# Side-chain swaps in a nanobody against Filamin-C

The target is the calponin-homology domain of rat Filamin-C.

Target sequence: QTPKQRLLGWIQNKVPQLPITNFNRDWQDGKALGALVDNCAPGLCPDWEAWDPNQPVQNAREAMQQADDWLGVPQVIAPEEIVDPNVDEHSVMTYLSQFPKAKL

Starting nanobody, numbered sequentially along the chain: QVQLVESGGGSVQAGGSLRLSCAASGYTLSVSPSAWFRQAPGKGDERVAVIKPIGDSPNYADSVKGRFTISQDNAKNTVYLQMNSLKPEDTALYYCASRERMLGQRSVTNWGQGTQVTVSS

The predicted pose of the binder on its target:
């Protein structure tokens, strides 16, 4: 099983509320990031389901900031990059791969 | 008005103990994560301890594990940091933070102003 498949499986178990199948399109409204962060530590992004999908940079910035401040996940890519339709999926994977080992 | 106010800082000899308090007003701490951070001279901020509202154990920075204990008294709406076996390296401004869920708005982090802890050799 590839590292990509292993990370995707971990995310799918962590975020059962969303049908996440990739490392580009499914992250581009920023709401999957909010869901991931809140499921790692409930209360960090408790309102993520209500976030406006037409504000993707704002959503990603919020989620990534809370993950940095509270989970110790450094922002190795910018929020503007992760929501860009042309993003390199390996950059997204590098960022997300930090979550399984994050400490609160 | 929402406020977090720290107290209990001061000067102490190495090996001593202090208990910090972070009293919240204007909202309820019991449903949101809270944490203690510190900023030492010439260093960036360090997350010291985090307490969560669900039954998970608190989490601690490796530098303080076994010496510091975070706790919460919901009746007093206050988060505590018990600091034992203090070292000069623990000298810092200690401040608390807590997430606040907002109805119809994005959640926010409330930050305290901090209380100074100075540990002498």
């Amino acid at each position: 099983q590839t590292p990509k498949q292993r990370l995707l499986g971990w995310i799918q178990n962590k975020v059962p509320q969303l049908p996440i199948t990739n490392f580009n399109r499914d992250w581009q409204d920023g709401k999957a990031l909010g869901a991931l962060v809140d499921n790692c530590a409930p209360g960090l992004c408790p309102d993520w389901e209500a976030w406006d999908p037409n504000q993707p940079v704002q959503n990603a910035r919020e989620a990534m900031q809370q993950a940095d401040d509270w989970l110790g996940v450094p922002q190795v890519i910018a929020p503007e990059e992760i929501v860009d339709p042309n993003v390199d999926e390996h950059s997204v994977m590098t960022y997300l791969s930090q979550f399984p080992k994050a400490k609160l | 008005q929402v406020q977090l106010v720290e107290s209990g800082g001061g000067s102490v000899q190495a090996g001593g103990s202090l208990r910090l308090s972070c009293a919240a007003s204007g909202y309820t701490l019991s449903v949101s994560p809270s944490a203690w951070f510190r900023q030492a001279p010439g260093k960036g901020d360090e997350r010291v301890a985090v307490i969560k509202p669900i039954g998970d154990s608190p989490n601690y920075a490796d530098s303080v594990k076994g010496r510091f204990t975070i706790s919460q008294d919901n009746a007093k709406n206050t988060v505590y940091l018990q600091m034992n076996s203090l070292k000069p390296e623990d000298t810092a401004l200690y401040y608390c933070a807590s997430r606040e869920r907002m109805l119809g708005q994005r959640s926010v982090t409330n930050w305290g102003q901090g209380t100074q802890v100075t540990v002498s050799s």

All structures and binding effects described here are computed, and none has been checked by experiment.

## 1. p.Arg99Tyr

The prediction flags p.Arg99Tyr for a large affinity loss. In the binder's CDR3, Arg99 lies against target Leu44, Gln66 and Trp70, hydrogen-bonds to Gln66 and the Leu44 backbone, and forms a salt bridge with Glu62. The mutant has no reliable pose; a rigid ring may fit poorly where a flexible chain lay.

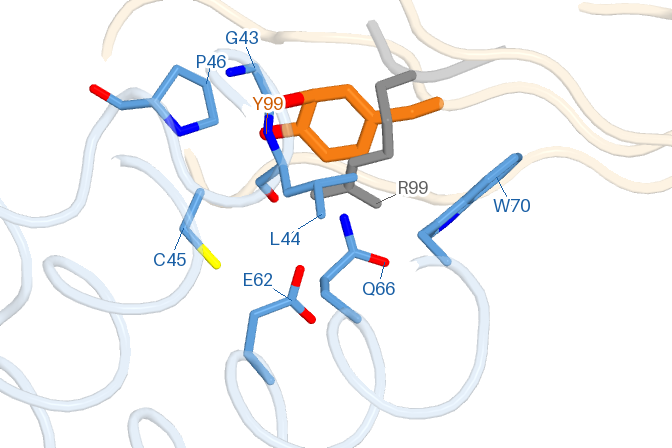
Binder p.Arg99Tyr near target Leu44, Glu62, Gln66 and Trp70, with the old side chain gray, the new one orange and target residues blue. Dashes in these pictures mark polar contacts in a single prediction; only those that persist from model to model count as bonds in the text.

## 2. p.Arg106Pro

Compared with the incumbent, still the starting design, p.Arg106Pro produces much looser predicted binding. Arg106 in CDR3 rests on target Trp51 and Gln58 and hydrogen-bonds to target Asn59. Proline lacks that reach and constrains the backbone, either of which could explain why no dependable pose emerges.

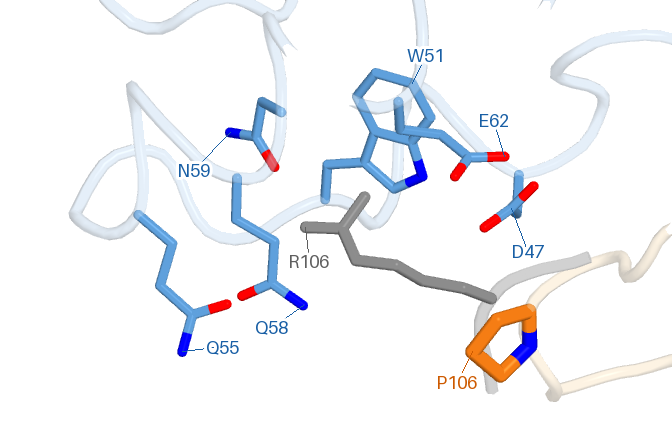
Binder p.Arg106Pro superimposed on the earlier pose, near target Trp51, Gln58 and Asn59.

## 3. p.Arg99Leu

The p.Arg99Leu mutant's modelled grip is tighter than before. Leucine gives up arginine's salt bridge and hydrogen bonds but stays against target Leu44 and Trp70, suggesting that a moderately sized nonpolar group suits this spot. Elsewhere, binder Arg47, Arg106 and Ser107 gain backbone-mediated hydrogen bonds with target Trp70, Asp47 and Gly43, respectively, although some packing is lost. This mutant becomes the incumbent.

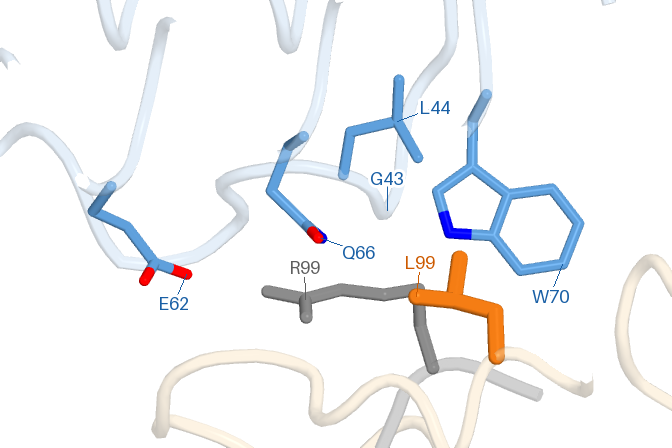
Binder p.Arg99Leu among target Leu44, Glu62, Gln66 and Trp70.

## 4. p.Ala35Lys

In the model, p.Ala35Lys appears to compromise binding severely. Lysine keeps this CDR1 position against target Trp70 and adds a hydrogen bond to the target's Asp69 backbone. Binder Arg47 and Gln105 also gain contacts, but Arg106 and Ser107 lose their recently acquired hydrogen bonds. These mixed changes do not clearly explain so large a drop.

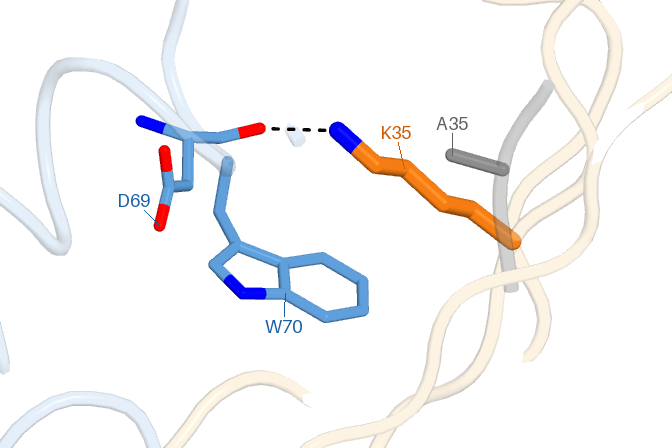
Binder p.Ala35Lys beside target Asp69 and Trp70.

## 5. p.Ser98Arg/p.Gln105Leu

Introduced into this binder, p.Ser98Arg/p.Gln105Leu is a major setback for predicted binding. Both CDR3 residues are peripheral in the incumbent: Ser98 grazes target Trp70, and Gln105 brushes target Pro46 and Asp47. Such faint contacts do not explain the mutant's uncertain placement, and neither swap can be singled out.

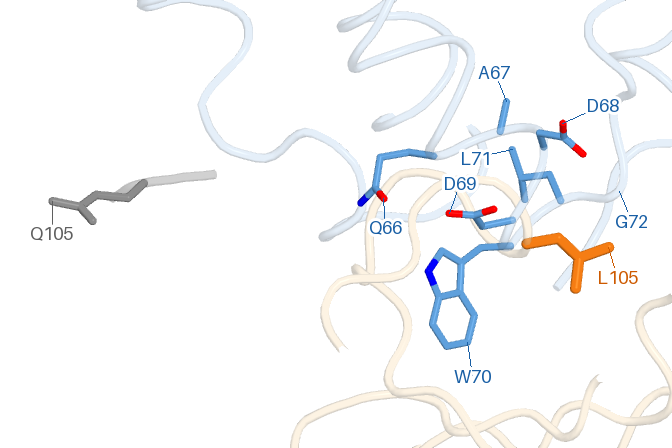
Binder p.Gln105Leu overlaid on the earlier pose, with target Gln66, Asp69 and Trp70.

## 6. p.Asn59Asp/p.Arg106Ile

The model flags p.Asn59Asp/p.Arg106Ile for a steep affinity loss and cannot place it reliably. Binder Asn59, in CDR2, touches the target's final residue, Leu104, and hydrogen-bonds to its backbone. Binder Arg106 now lies against target Glu62, with its backbone bonded to target Asp47. Together the swaps make the binder more negative, which may be unfavorable facing this acidic surface.

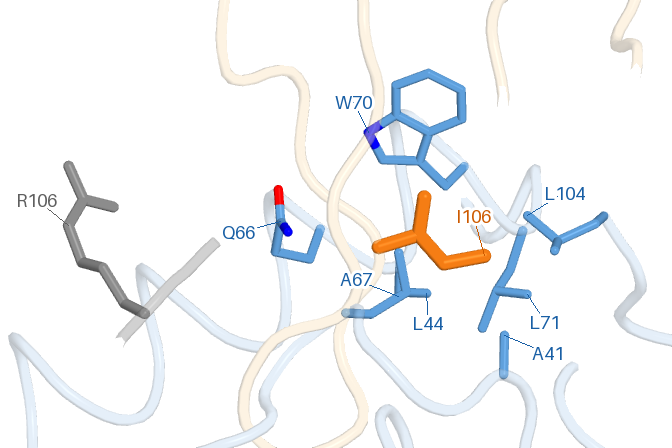
Binder p.Arg106Ile superimposed on the earlier pose, with target Leu44, Gln66, Trp70 and Leu104.

## 7. p.Lys52Phe/p.Arg106Lys

Relative to the incumbent, p.Lys52Phe/p.Arg106Lys produces far looser computed binding, with no trustworthy pose. Lys52 in CDR2 contacts target Leu104 and donates a hydrogen bond to its backbone, which a phenylalanine side chain cannot do. Lysine at binder position 106 preserves the charge near target Glu62 but lacks arginine's broad, flat tip. Either swap could be responsible.

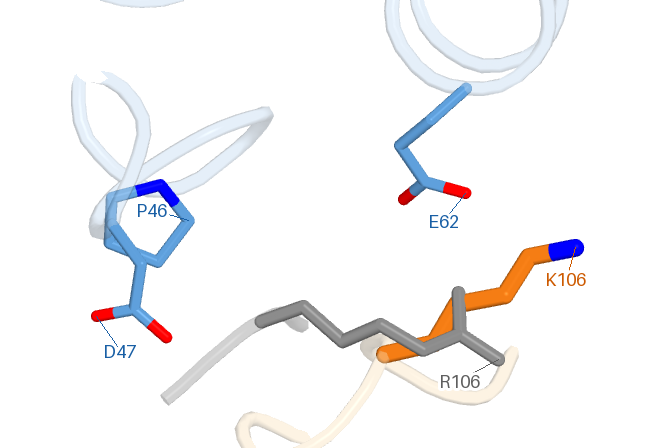
Binder p.Arg106Lys near target Pro46, Asp47 and Glu62.

## 8. p.Leu99Gly/p.Arg106Val

The predicted grip of p.Leu99Gly/p.Arg106Val is much looser than before. Glycine removes the side chain covering target Leu44 and Trp70, while valine probably falls short of target Glu62. Weakening both parts of CDR3 could explain the absence of a settled pose, though their shares are unknown.

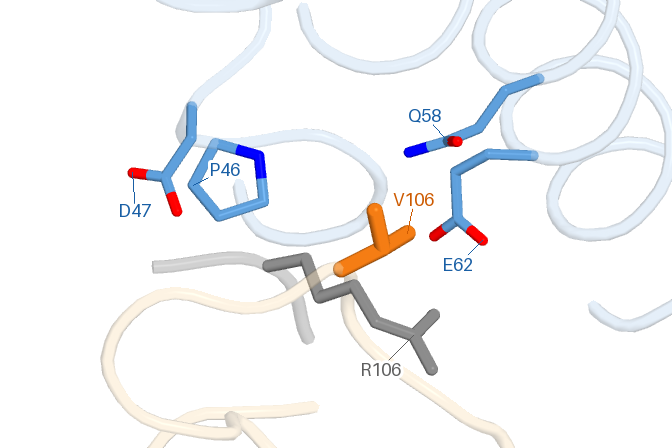
Binder p.Arg106Val near target Pro46, Asp47, Gln58 and Glu62.

## 9. p.Lys52Arg/p.Ser107Ile

According to the prediction, p.Lys52Arg/p.Ser107Ile appears to compromise binding badly. Arginine retains the charge facing target Leu104 but changes its geometry. Isoleucine removes the CDR3 hydroxyl that hydrogen-bonds to the target's Gly43 backbone. Without a credible pose, the cause remains open.

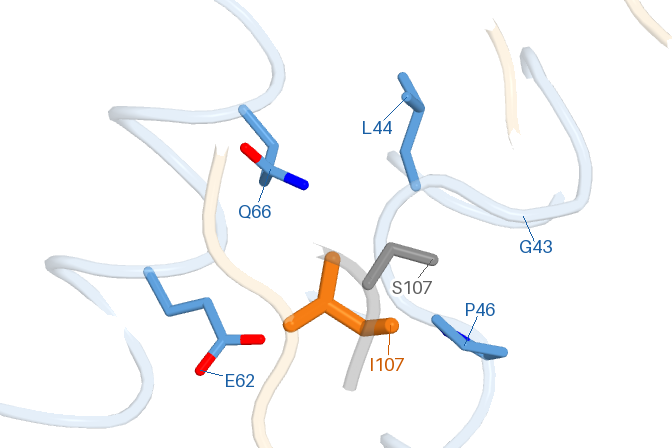
Binder p.Ser107Ile near target Gly43, Leu44 and Pro46.

## 10. p.Ala35Lys/p.Ser57Trp

Introduced together, p.Ala35Lys/p.Ser57Trp is an improvement for predicted binding. Lys35 again lies on target Trp70 and bonds to the Asp69 backbone. Binder Arg101 gains a salt bridge with target Asp47, and binder Arg47 reaches the target's Lys103 backbone, while binder Asn59, Ala97 and Arg106 lose contacts.

Since p.Ala35Lys alone fared poorly, the CDR2 swap makes a difference in this pairing. Yet neither Ser57 nor Trp57 touches the target consistently, so the contacts do not explain how. Both swaps enter the incumbent.

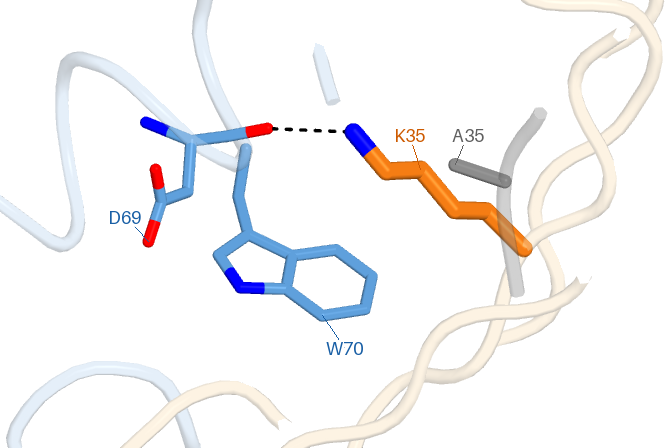
Binder p.Ala35Lys beside target Asp69 and Trp70.

## 11. p.Lys52Leu

The calculation flags p.Lys52Leu for a large affinity loss. Binder Lys52 rests on target Leu104, whereas leucine meets target Ala41. Binder Arg47 and Asn59 take up packing against Leu104, but Arg47 loses its hydrogen bonds to the target's Trp70 and Lys103 backbones. Lysine may help organize the contacts around the target's tail.

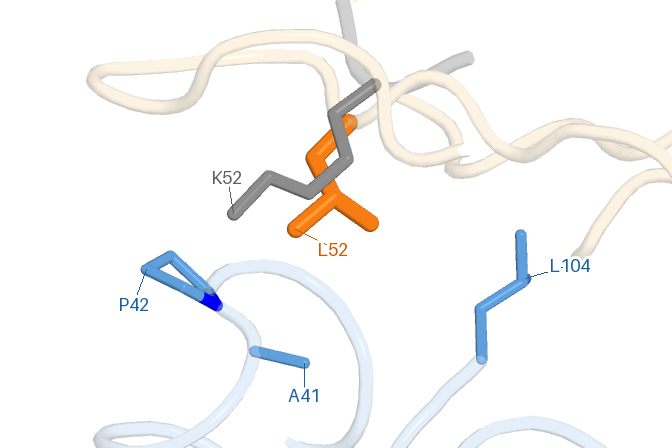
Binder p.Lys52Leu with target Ala41, Pro42 and Leu104.

## 12. p.Ser34Met/p.Thr109Arg

Against the incumbent, p.Ser34Met/p.Thr109Arg produces much looser modelled binding and no convincing pose. Ser34 in CDR1 only skims target Trp70. Thr109 in CDR3 sits against that ring and hydrogen-bonds to target Gln66, Asp69 and Trp70. Disturbing this compact network is a plausible cause, though the pair leaves it unproven.

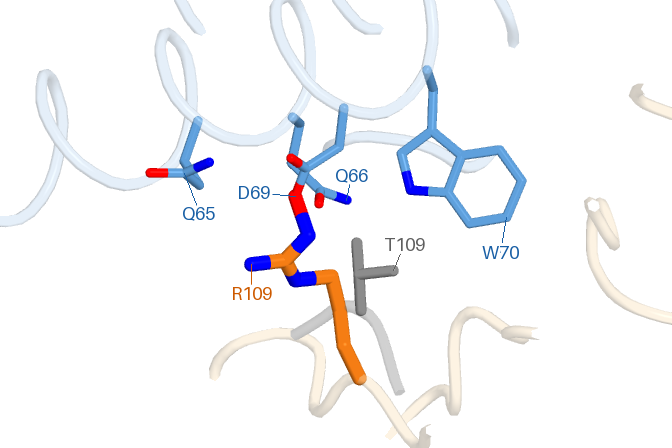
Binder p.Thr109Arg beside target Gln66, Asp69 and Trp70.

## 13. p.Ser98Asn/p.Ser107Trp

The computed grip of p.Ser98Asn/p.Ser107Trp is tighter than before. Asn98, like serine, hardly meets target Trp70. Trp107 keeps the backbone hydrogen bonds that Ser107 now makes to target Glu62 and Gln66, and adds packing on target Pro46 and a hydrogen bond to target Asp47. Binder Arg101 meanwhile leaves Pro46. An indole suits a proline beside a carboxylate, offering both a flat face and a donor, but neither swap is tested alone. Both are carried forward.

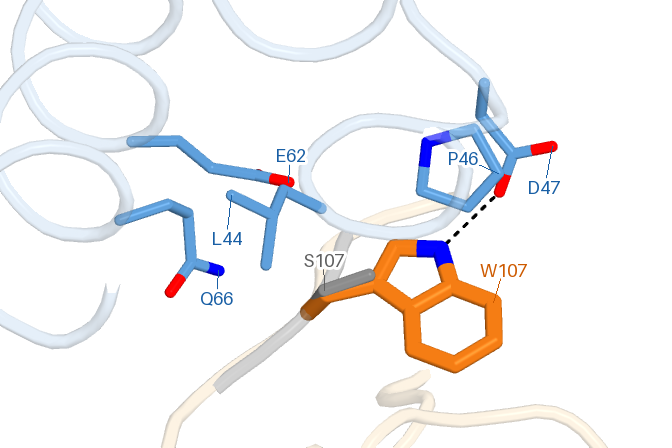
Binder p.Ser107Trp among target Pro46, Asp47, Glu62 and Gln66.

## 14. p.Ser34His/p.Leu99Asp

As modelled, p.Ser34His/p.Leu99Asp appears to compromise binding heavily, and the pose shifts. His34 loses serine's faint contact with target Trp70. Asp99 abandons target Leu44 and Trp70 and lands near the like charge of target Asp69. Binder Lys35 and Arg47 gain salt bridges but lose backbone contacts. Lost nonpolar packing and repulsion probably contribute, though histidine may too.

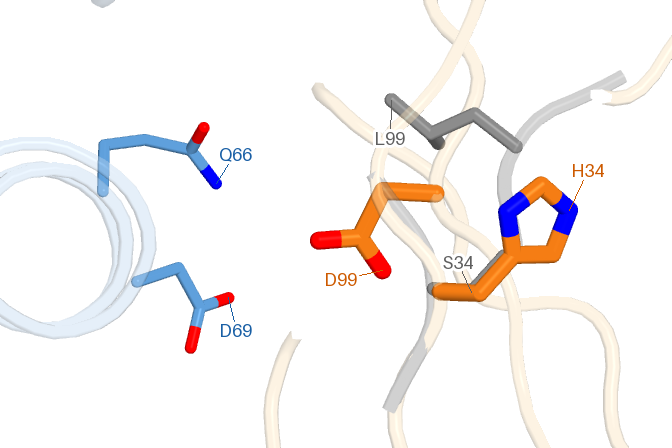
Binder p.Leu99Asp/p.Ser34His near target Gln66 and Asp69, with the two designs superimposed.

## 15. p.Trp107Tyr

Introduced into the incumbent, p.Trp107Tyr is a large setback for predicted binding. The binder adopts another pose, in which Tyr107 meets target Ala41, Pro42 and Leu104 in place of Pro46, Asp47, Glu62 and Gln66. Tyrosine is also an aromatic donor, so the indole's particular shape and donor position seem to matter.

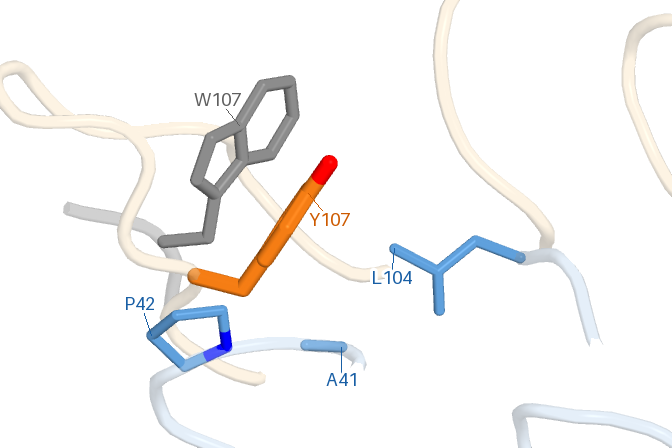
Binder p.Trp107Tyr with target Ala41, Pro42 and Leu104, the two designs overlaid.

## 16. p.Thr109Arg

On its own, p.Thr109Arg is flagged for a large predicted affinity loss. The binder docks differently: Arg109 still touches target Trp70 and bonds to Gln66, but threonine's hydrogen bonds to Asp69 and Trp70 are gone. Together with mutant 12, this suggests that a short hydroxyl-bearing side chain fits better than a long cation, despite the nearby acid.

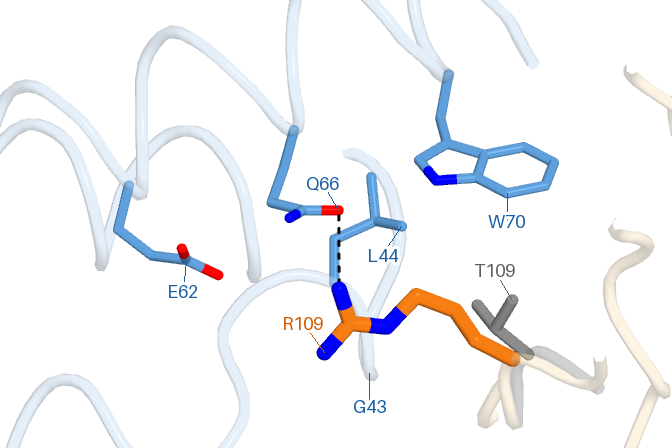
Binder p.Thr109Arg with target Glu62, Gln66 and Trp70, the two designs superimposed.

## 17. p.Lys35Val

Compared with the incumbent, p.Lys35Val produces far looser predicted binding, and its placement is uncertain. Valine cannot reproduce lysine's hydrogen bond to the target's Asp69 backbone, and its branching may sit poorly against target Trp70. Alanine served in earlier designs, so lysine's value probably depends on the surrounding residues.

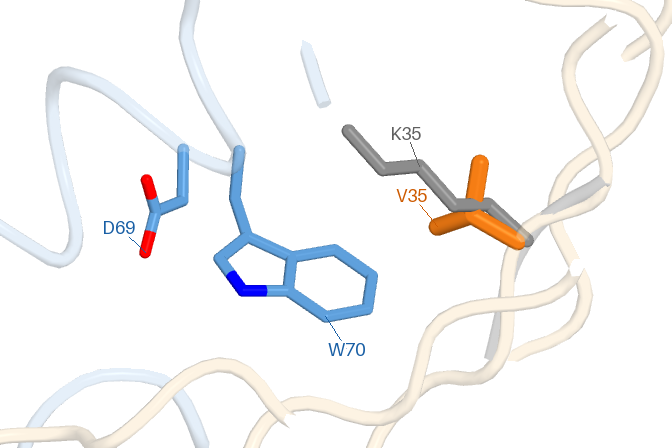
Binder p.Lys35Val overlaid on the earlier pose, beside target Asp69 and Trp70.

## 18. p.Pro33Val/p.Arg101Val

The modelled grip of p.Pro33Val/p.Arg101Val is much looser than before, with no dependable pose. Pro33 in CDR1 rests on target Trp70 and may hold its own loop in shape. Arg101 in CDR3 forms a salt bridge with target Asp47, which valine cannot make. Either loss could matter.

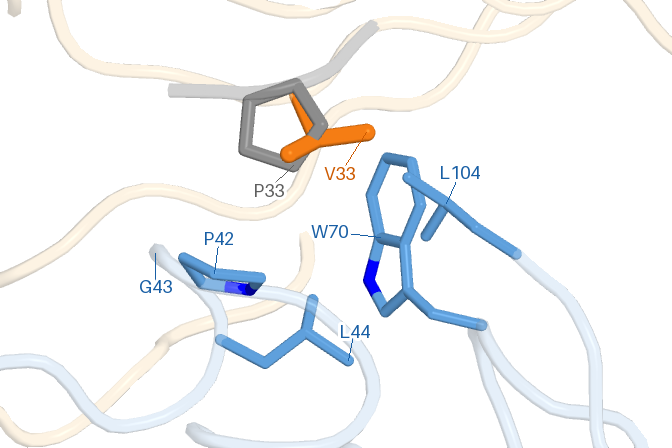
Binder p.Pro33Val superimposed on the earlier pose, near target Gly43, Leu44 and Trp70.

## What the target favors

The best design is mutant 13, carrying p.Ala35Lys/p.Ser57Trp/p.Ser98Asn/p.Leu99 in place of the starting Arg99, and p.Ser107Trp. Its interface is modelled with confidence, and its predicted binding is far better than the starting design's.

Final sequence: QVQLVESGGGSVQAGGSLRLSCAASGYTLSVSPSKWFRQAPGKGDERVAVIKPIGDWPNYADSVKGRFTISQDNAKNTVYLQMNSLKPEDTALYYCANLERMLGQRWVTNWGQGTQVTVSS

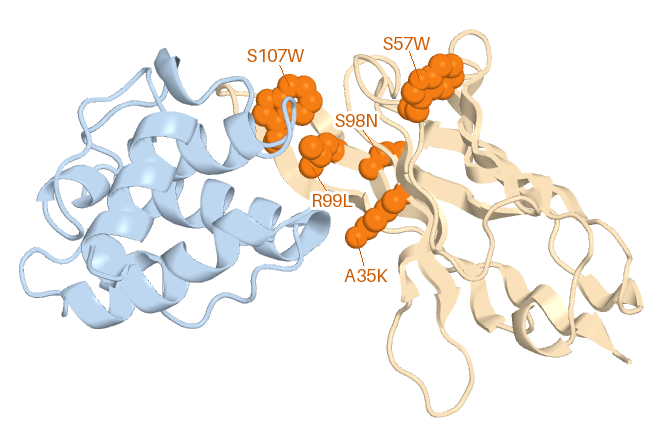
The final complex, with the target pale blue, the binder pale orange and side chains that differ from the start as orange spheres.

The predictions favor close packing around the target's helical Trp70, supplied by binder Pro33, Lys35, Ala97, Leu99 and Thr109. Position 99 does best with leucine, which also covers target Leu44, and position 109 with threonine's short reach to target Gln66, Asp69 and Trp70. Lys35 is favored only in designs that also carry Trp57.

Along the target's Pro46 and Asp47 loop, the favored design places an indole at binder position 107 and a cation at 101. Binder Arg106 spans target Trp51, Gln58, Asn59 and Glu62, and every mutant replacing it fares poorly, though only proline is tried alone. Binder Arg47, Val50 and Lys52 gather around target Leu104.

The clearest swaps to avoid are tyrosine at binder position 99 or 107, proline at 106, arginine at 109, leucine at 52 and valine at 35. An acid at 99 is also suspect. Although much of this target surface is acidic, the predictions favor fit over added positive charge.